# Fitting a minibinder to the anti-sigma F factor antagonist

How do you grip a surface that mixes oily side chains, bare backbone and positive charge? That is the problem posed by this site on the anti-sigma F factor antagonist from Thermoanaerobacteraceae. Its largely helical face carries isoleucines, valines and glycines alongside lysines and an arginine, and a binder has to bury the greasy parts without leaving polar groups unpartnered.

The target: MGAKFSKKDSTLVVKIEGELDHHEAERVKRAIDEEYEKKSCKNMIFELKNLTFMDSSGIGVIIGRYKKVKNNGGKVAIVNANQHLKKVIEVSGLLRIIKCYNSLEEAIKDM

The starting binder, an 84-residue minibinder: SERSEEARIILAILFEGFKEVVKRDFGDDEEYEELLRASKASFRKAFEERPDEFLEIVGEAAARGLSPDEIFNAVMRELARDDR

Structure prediction before any mutation:
Amino acid sequence: MGAKFSKKDSTLVVKIEGELDHHEAERVKRAIDEEYEKKSCKNMIFELKNLTFMDSSGIGVIIGRYKKVKNNGGKVAIVNANQHLKKVIEVSGLLRIIKCYNSLEEAIKDM
Amino acid sequence: SERSEEARIILAILFEGFKEVVKRDFGDDEEYEELLRASKASFRKAFEERPDEFLEIVGEAAARGLSPDEIFNAVMRELARDDR
């Protein structure tokens, strides 16, 4: 389980793999915040292709980063969530505040 | 009716845990209310489609003494597995 980072223009791309739960949430949260600030990013994209599940703590990581990025004037998107995770995203209400895309390229165009 | 009361109890339990997560990060922000409303609608729809399944999951979790947050996560995990 881990988070990997890359940057495209002013957008931090956060790849999260495995399960994002109460065991990992605080560590992943801190790692994201450090990279976002270190790279002076504006926007954030969560690349969730290999994320299999997230619980309330994981949802909180995404919500908290959305709020931080929005307060910095940026946008947040989710890309490549599998069907399993799409159900989690739907019932959590995240689609009201974060748009999901089927590719990184599509999300980047809207940043 | 008994089914309506069961639905009310289940939704109350499910949202107590989720409200803690959302409120922690949004406070009383307008987006907090919108996100919660959307989530409630989604859970109500899922419950109406499979009421006995949700009653069983919540009942088992409550009998084990799980917190509202843990019950919410048990339901989320089951929803993620129901694509058979």

All structures here are computed, so every effect on binding is a prediction, not a measurement.

Each mutant carries two swaps in the binder and is compared with the reference, the best design so far. Swaps carry forward only when their mutant becomes the reference.

## Where helices 2 and 4 meet the target

Does the N73S/D82E mutant lose affinity for the target?

Result: Yes, it is predicted to. The binder's Asn73 rests against target Asp55 and hydrogen-bonds to the backbone of target Ser56, while binder Asp82 has no steady partner. Serine may be too short to keep that bond, but the mutant cannot be placed reliably enough to tell.

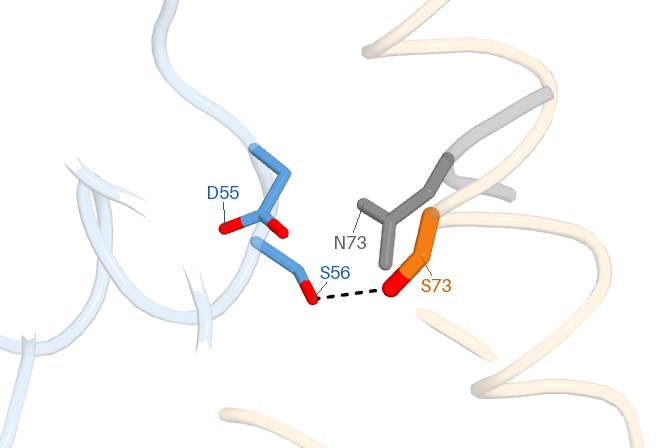
N73S near target Asp55 and Ser56, with the old side chain gray, the new one orange and target residues blue. These views use one predicted model apiece and draw its polar contacts as dashes; the discussion ignores those that don't recur across predictions.

Does S39H/S42I affect how the binder holds the target?

Result: It seems to: predicted binding weakens. Both serines meet target Val91, with binder Ser39 hydrogen-bonding to its backbone. The mutant's position is uncertain, and two bulkier side chains could be crowding this spot.

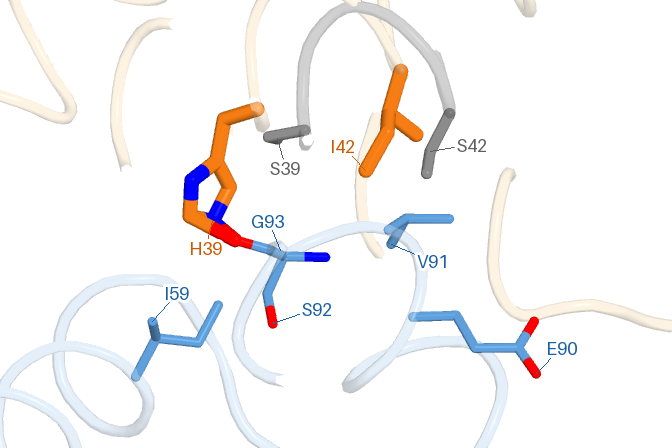
S39H/S42I near target Val91, Ser92 and Gly93.

Does D69H/A80L gain or lose affinity against the reference?

Result: It loses affinity in the model. Binder Asp69 hydrogen-bonds to target Ser56, and binder Ala80 nestles against target His84, bonding through its backbone. With no dependable model of the new complex, either the lost carboxylate or the added bulk could be responsible.

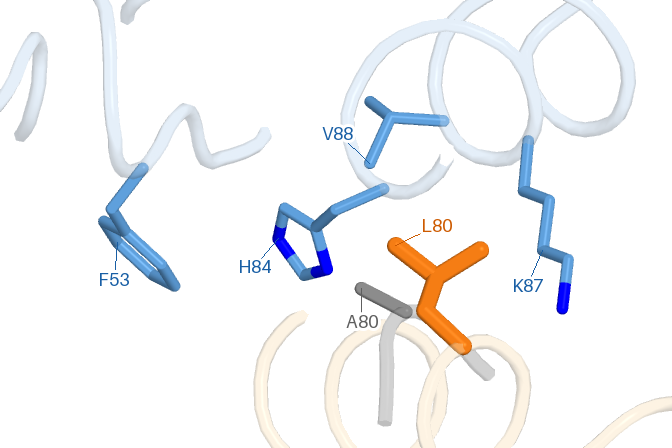
A80L near target Phe53, His84 and Val88.

Would A38I/N73D hurt how the binder sticks?

Result: Yes, it's predicted to hurt. Binder Ala38 lies against target Arg96. At binder position 73, aspartate removes the amide's hydrogen-bond donor and would put a negative charge beside target Asp55. Repulsion is plausible, though the mutant's placement is unresolved.

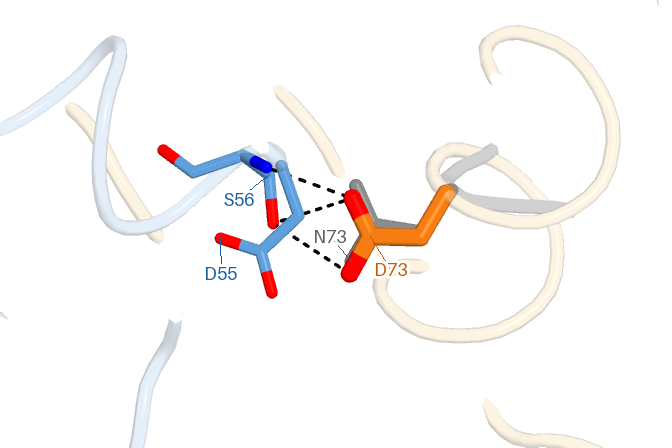
N73D beside target Asp55 and Ser56.

Is F18I/A80L an improvement?

Result: No, a predicted regression. Binder Phe18 leans on target Ser92, and isoleucine has less reach. No clear binding mode emerges. A80L now appears in two weaker mutants, which is suspicious, but it has company both times.

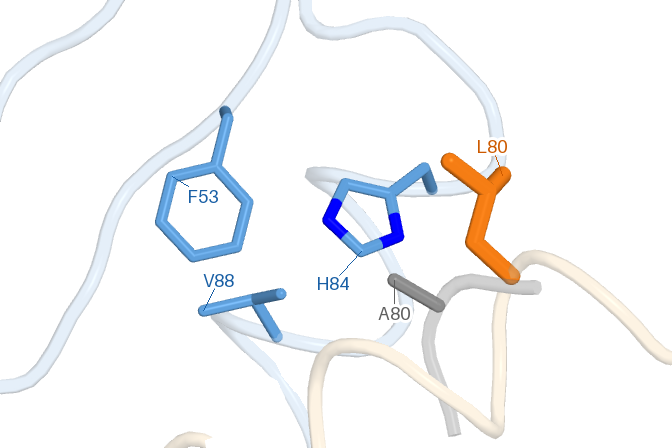
A80L with target Phe53, His84 and Val88.

Does E31P/M76Q lose affinity?

Result: Yes, the model expects a loss. Binder Glu31 hydrogen-bonds to target Tyr66 and forms a salt bridge with target Lys70, while binder Met76 sits among target Phe53, Val88 and Val91. Proline cannot supply those polar bonds, and glutamine is a poor match for oily neighbors. The mutant's own contacts remain unknown.

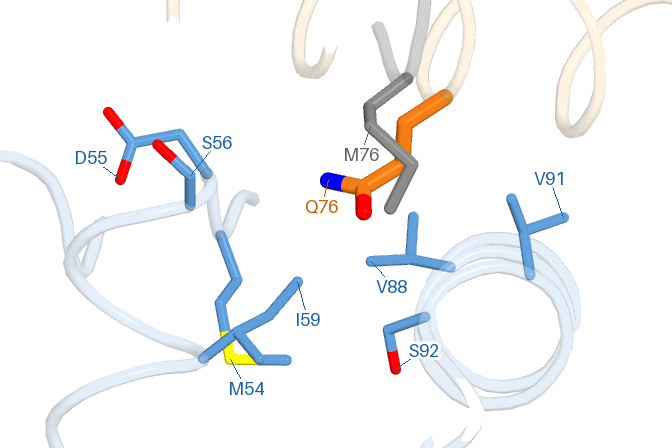
M76Q among target Ile59, Val88 and Val91.

## The binder's acidic side chains

Does D25V/S39A change binding?

Result: It seems to, with weaker binding predicted. Binder Asp25 lies over target Gly64, and alanine lacks the hydroxyl that binder Ser39 offers the backbone of target Val91. The model settles on no firm arrangement, so that missing bond is only a candidate explanation.

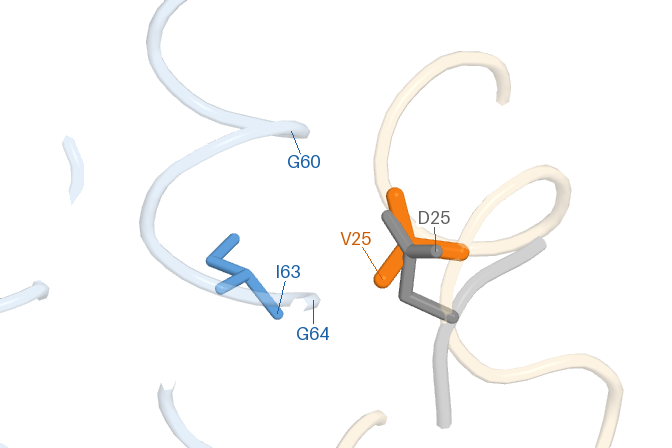
D25V facing target Gly60, Ile63 and Gly64.

Does E34K/D69E gain or lose affinity?

Result: Computed affinity falls. Binder Glu34 pairs with target Arg96, so lysine would turn attraction into repulsion. The longer acid at binder position 69 may also fit target Ser56 less well. The predicted complex is too uncertain to confirm either idea.

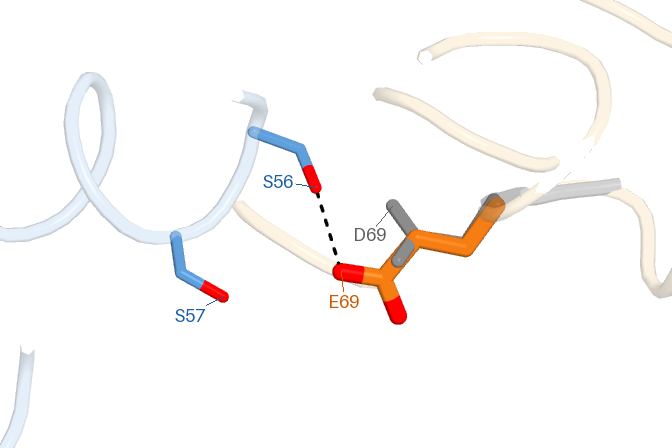
D69E near target Ser56 and Ser57.

Would E31V/E34K hurt binding?

Result: Yes, it's expected to. These swaps remove the binder's acidic partners for target Lys70 and Arg96 and add a positive charge. Poorer charge matching is a reasonable inference, although the mutant finds no convincing fit.

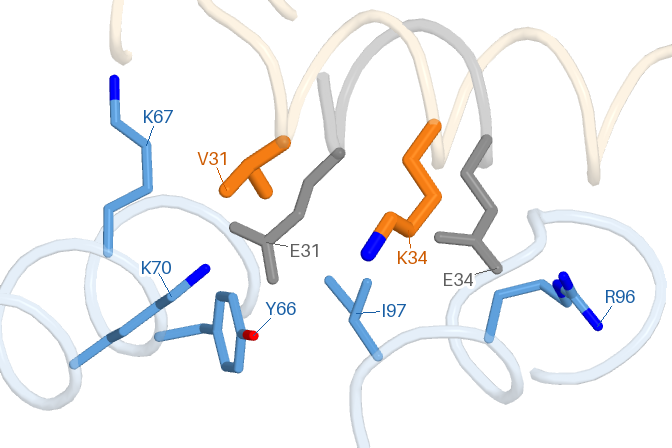
E31V/E34K near target Tyr66, Lys70 and Arg96.

Does E31S/L35A improve on the reference?

Result: No, the prediction is a step backward. Binder Leu35 covers target Ile63, Gly93 and Ile97. Alanine probably leaves much of that patch bare, and serine cannot replace binder Glu31's salt bridge. Where the mutant would sit is unclear.

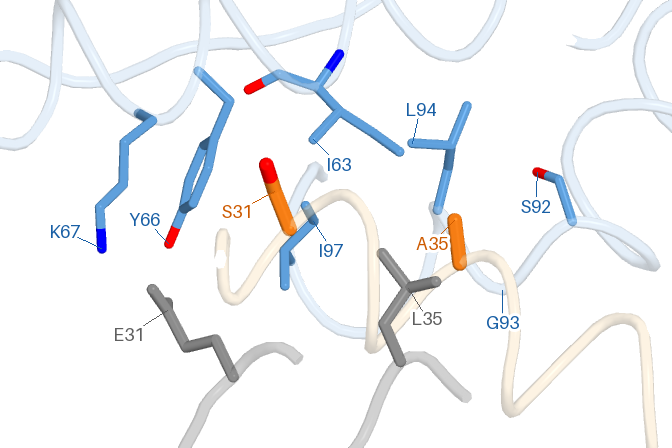
E31S/L35A laid onto the earlier design's pose, near target Ile63, Tyr66 and Ile97.

Does F18R/E31Y lose affinity?

Result: Yes, affinity drops in the model, and no trustworthy complex forms. Arginine replaces the binder's ring at target Ser92, while tyrosine removes the acid facing target Lys70. Both make the binder less negative, which may suit this lysine-bearing surface poorly.

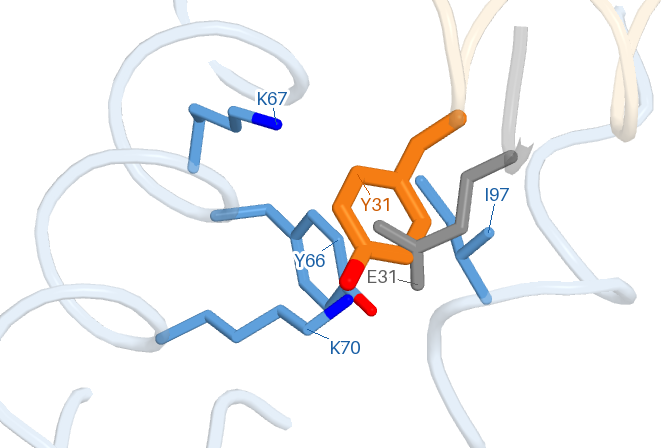
E31Y laid onto the earlier design's pose, near target Tyr66, Lys67 and Lys70.

## Around the target's Val91 and Gly93

Does L35V/L79D affect binding?

Result: It appears to: modelled binding weakens. Valine shortens the binder's side chain over target Ile63, Gly93 and Ile97 but keeps it hydrophobic. Aspartate replaces a leucine touching target Val91, and burying a charge is usually costly. Without a reliable placement, that remains a guess.

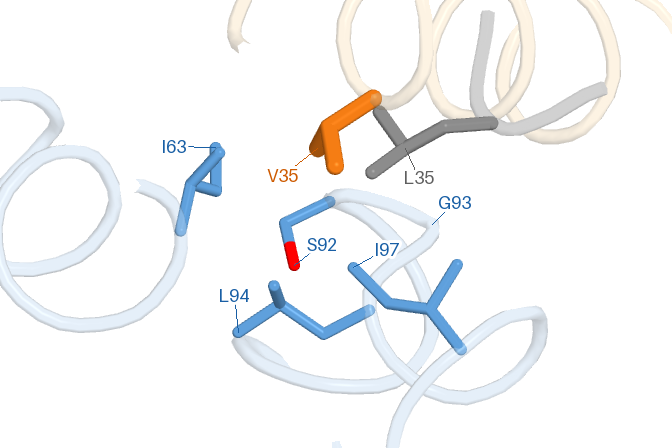
L35V near target Ile63, Gly93 and Ile97.

Does E31D/N73D gain or lose affinity?

Result: It is predicted to lose. Binder position 31 stays acidic but may now fall short of target Tyr66 and Lys70, and position 73 again brings a charge toward target Asp55. The mutant's geometry is in doubt, and either swap could explain the loss.

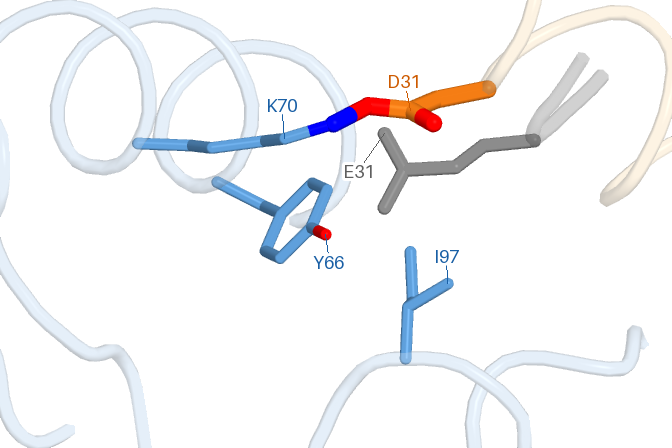
E31D near target Tyr66, Lys70 and Ile97.

Would D25E/S42A hurt how the binder sticks?

Result: No, it should actually help, according to the model. Binder Asp25 touches target Gly64, whereas Glu25 reaches target Gly60. Glycines leave a helix surface open, which may suit the longer side chain. Binder Ala42 keeps serine's contact with target Val91 while shedding a hydroxyl, plausibly a better match for a hydrophobic neighbor. The pair shares the credit, and this mutant becomes the reference.

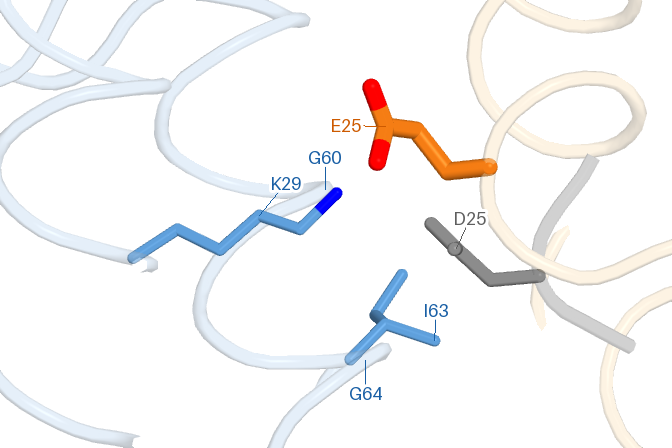
D25E near target Gly60, Ile63 and Gly64.

Is F43D/A80V an improvement on this reference?

Result: No, it is a large predicted regression. Binder Phe43 presses on target Val91, so aspartate trades a broad nonpolar contact for a charge. Valine adds branching at binder position 80, near target His84. Both could interfere, and the model cannot place the mutant with confidence.

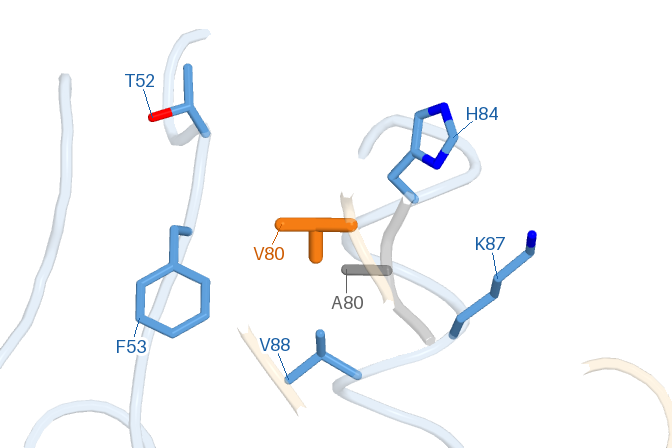
A80V near target Phe53, His84 and Val88.

## Helix 1 and the neighboring contacts

Does F18Y/F26I lose affinity?

Result: No, it gains a great deal of predicted affinity. In the reference, binder Phe18 touches target Ile59. Tyr18 keeps that contact, adds target Ser56 and Ser92, and hydrogen-bonds to the Ser92 backbone. Binder Ile26 stays on target Ile63 and rests against target Lys67, where Phe26 makes a backbone hydrogen bond.

Elsewhere, binder Ala80 picks up target Lys87, and binder Leu79 lets go of target Val91. A ring tipped with a hydrogen-bonding hydroxyl is an appealing explanation, but F18Y is never tested alone. Both swaps enter the reference.

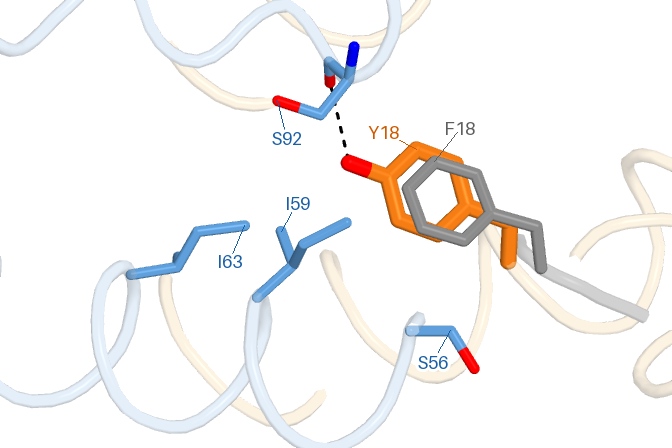
F18Y among target Ser56, Ile59 and Ser92.

Does L35D/A38D affect binding?

Result: It seems to: predicted binding weakens sharply, leaving no well-defined complex. An aspartate at binder position 38 might look attractive beside target Arg96. However, the one at position 35 would face target Ile63, Gly93 and Ile97, where shedding water probably costs more than it returns.

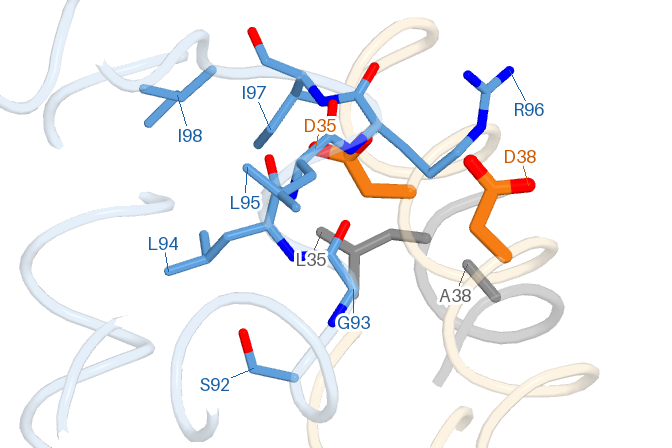
L35D/A38D laid onto the earlier design's pose, near target Gly93, Arg96 and Ile97.

Does E25P/L31 substitution, written E25P/E31L, gain or lose affinity?

Result: It loses heavily in the prediction. Binder Glu25 now spans target Gly60, Ile63 and Gly64, but proline retains only Gly60 and may strain helix 1. Binder Leu31 still touches target Tyr66, yet gives up Glu31's hydrogen bond to it, the contact with target Ile97 and the salt bridges to target Lys67 and Lys70.

Binder Asp29 also loses its bridge to target Lys67. A few contacts appear elsewhere, including binder Val21 on target Ser56, but they apparently cannot compensate.

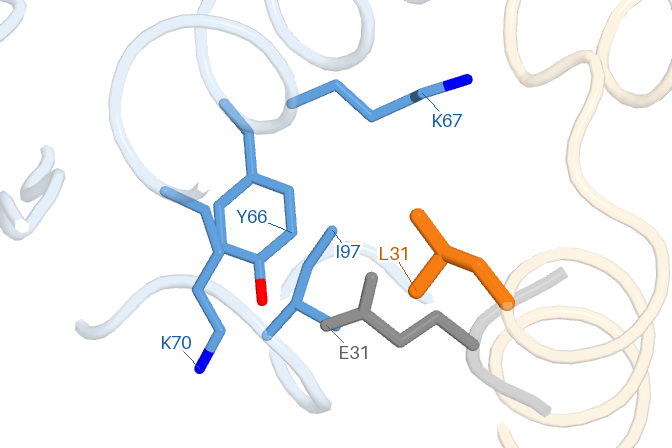
E31L near target Tyr66, Lys67, Lys70 and Ile97.

Would L35V/M76L hurt binding?

Result: No, it is predicted to help. Binder Val35 keeps target Gly93 and Ile97 while releasing Ile63. Binder Leu76 keeps target Asp55 and Val88, trading Ile59 and Val91 for Phe53. Binder Ala80 also moves from target Lys87 to Phe53.

The contacts alone don't explain the gain. They do show that valine can be accommodated at binder position 35, which casts suspicion on L79D in the earlier pairing, although the reference has changed since. This mutant becomes the reference.

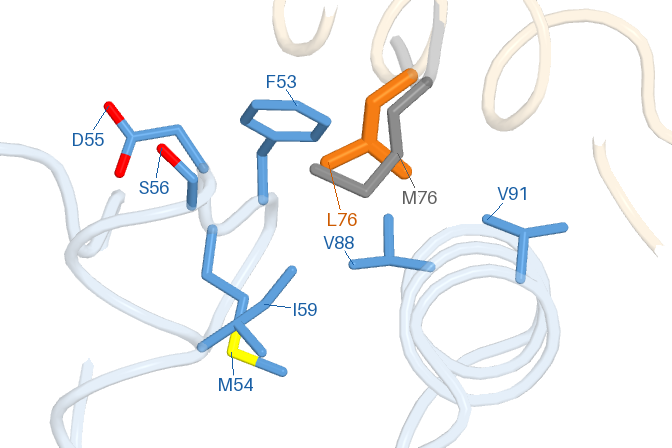
M76L near target Phe53, Asp55 and Val88.

## The interface as a whole

The best design carries F18Y/D25E/F26I/L35V/S42A/M76L. Its interface is confidently modelled, and it is predicted to bind far better than the starting binder.

Its sequence: SERSEEARIILAILFEGYKEVVKREIGDDEEYEEVLRASKAAFRKAFEERPDEFLEIVGEAAARGLSPDEIFNAVLRELARDDR

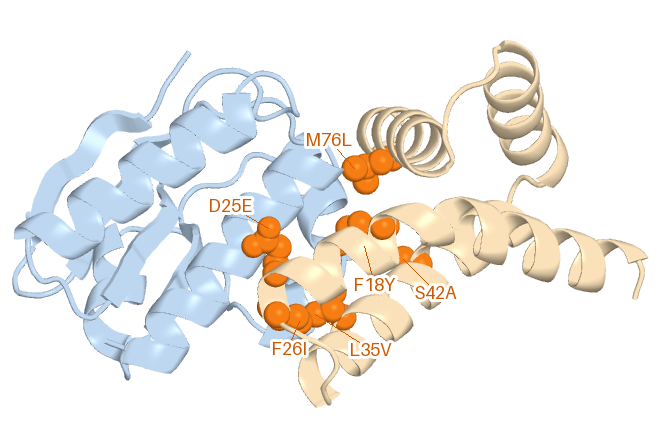
The final complex, with the target pale blue, the binder pale orange and the side chains that differ from the start as orange spheres.

Because the swaps come in pairs, each preference is an inference. The predictions favor a hydrophobic center: binder Ile26 on target Ile63, Val35 on target Gly93 and Ile97, Leu76 on target Phe53 and Val88, and Ala42, Phe43 and Leu79 around target Val91. Binder positions 42 and 80 appear to suit small side chains.

They also favor well-placed hydrogen bonds, from binder Tyr18 and Ser39 to the backbone of target Ser92 and Val91 respectively, and from binder Asp69 and Asn73 to target Ser56. Binder Glu25 covers the glycine-bearing helix, while binder Asp29 and Glu31 meet the target's lysines. Every mutant that replaces Glu31 is predicted to bind less well.

The models argue against aspartate at binder positions 35, 43 and 79, an acid at 73 beside target Asp55, lysine at 34, and proline at 25 or 31. What they favor is a snug nonpolar core, polar groups with partners, and acids long enough to reach the target's lysines.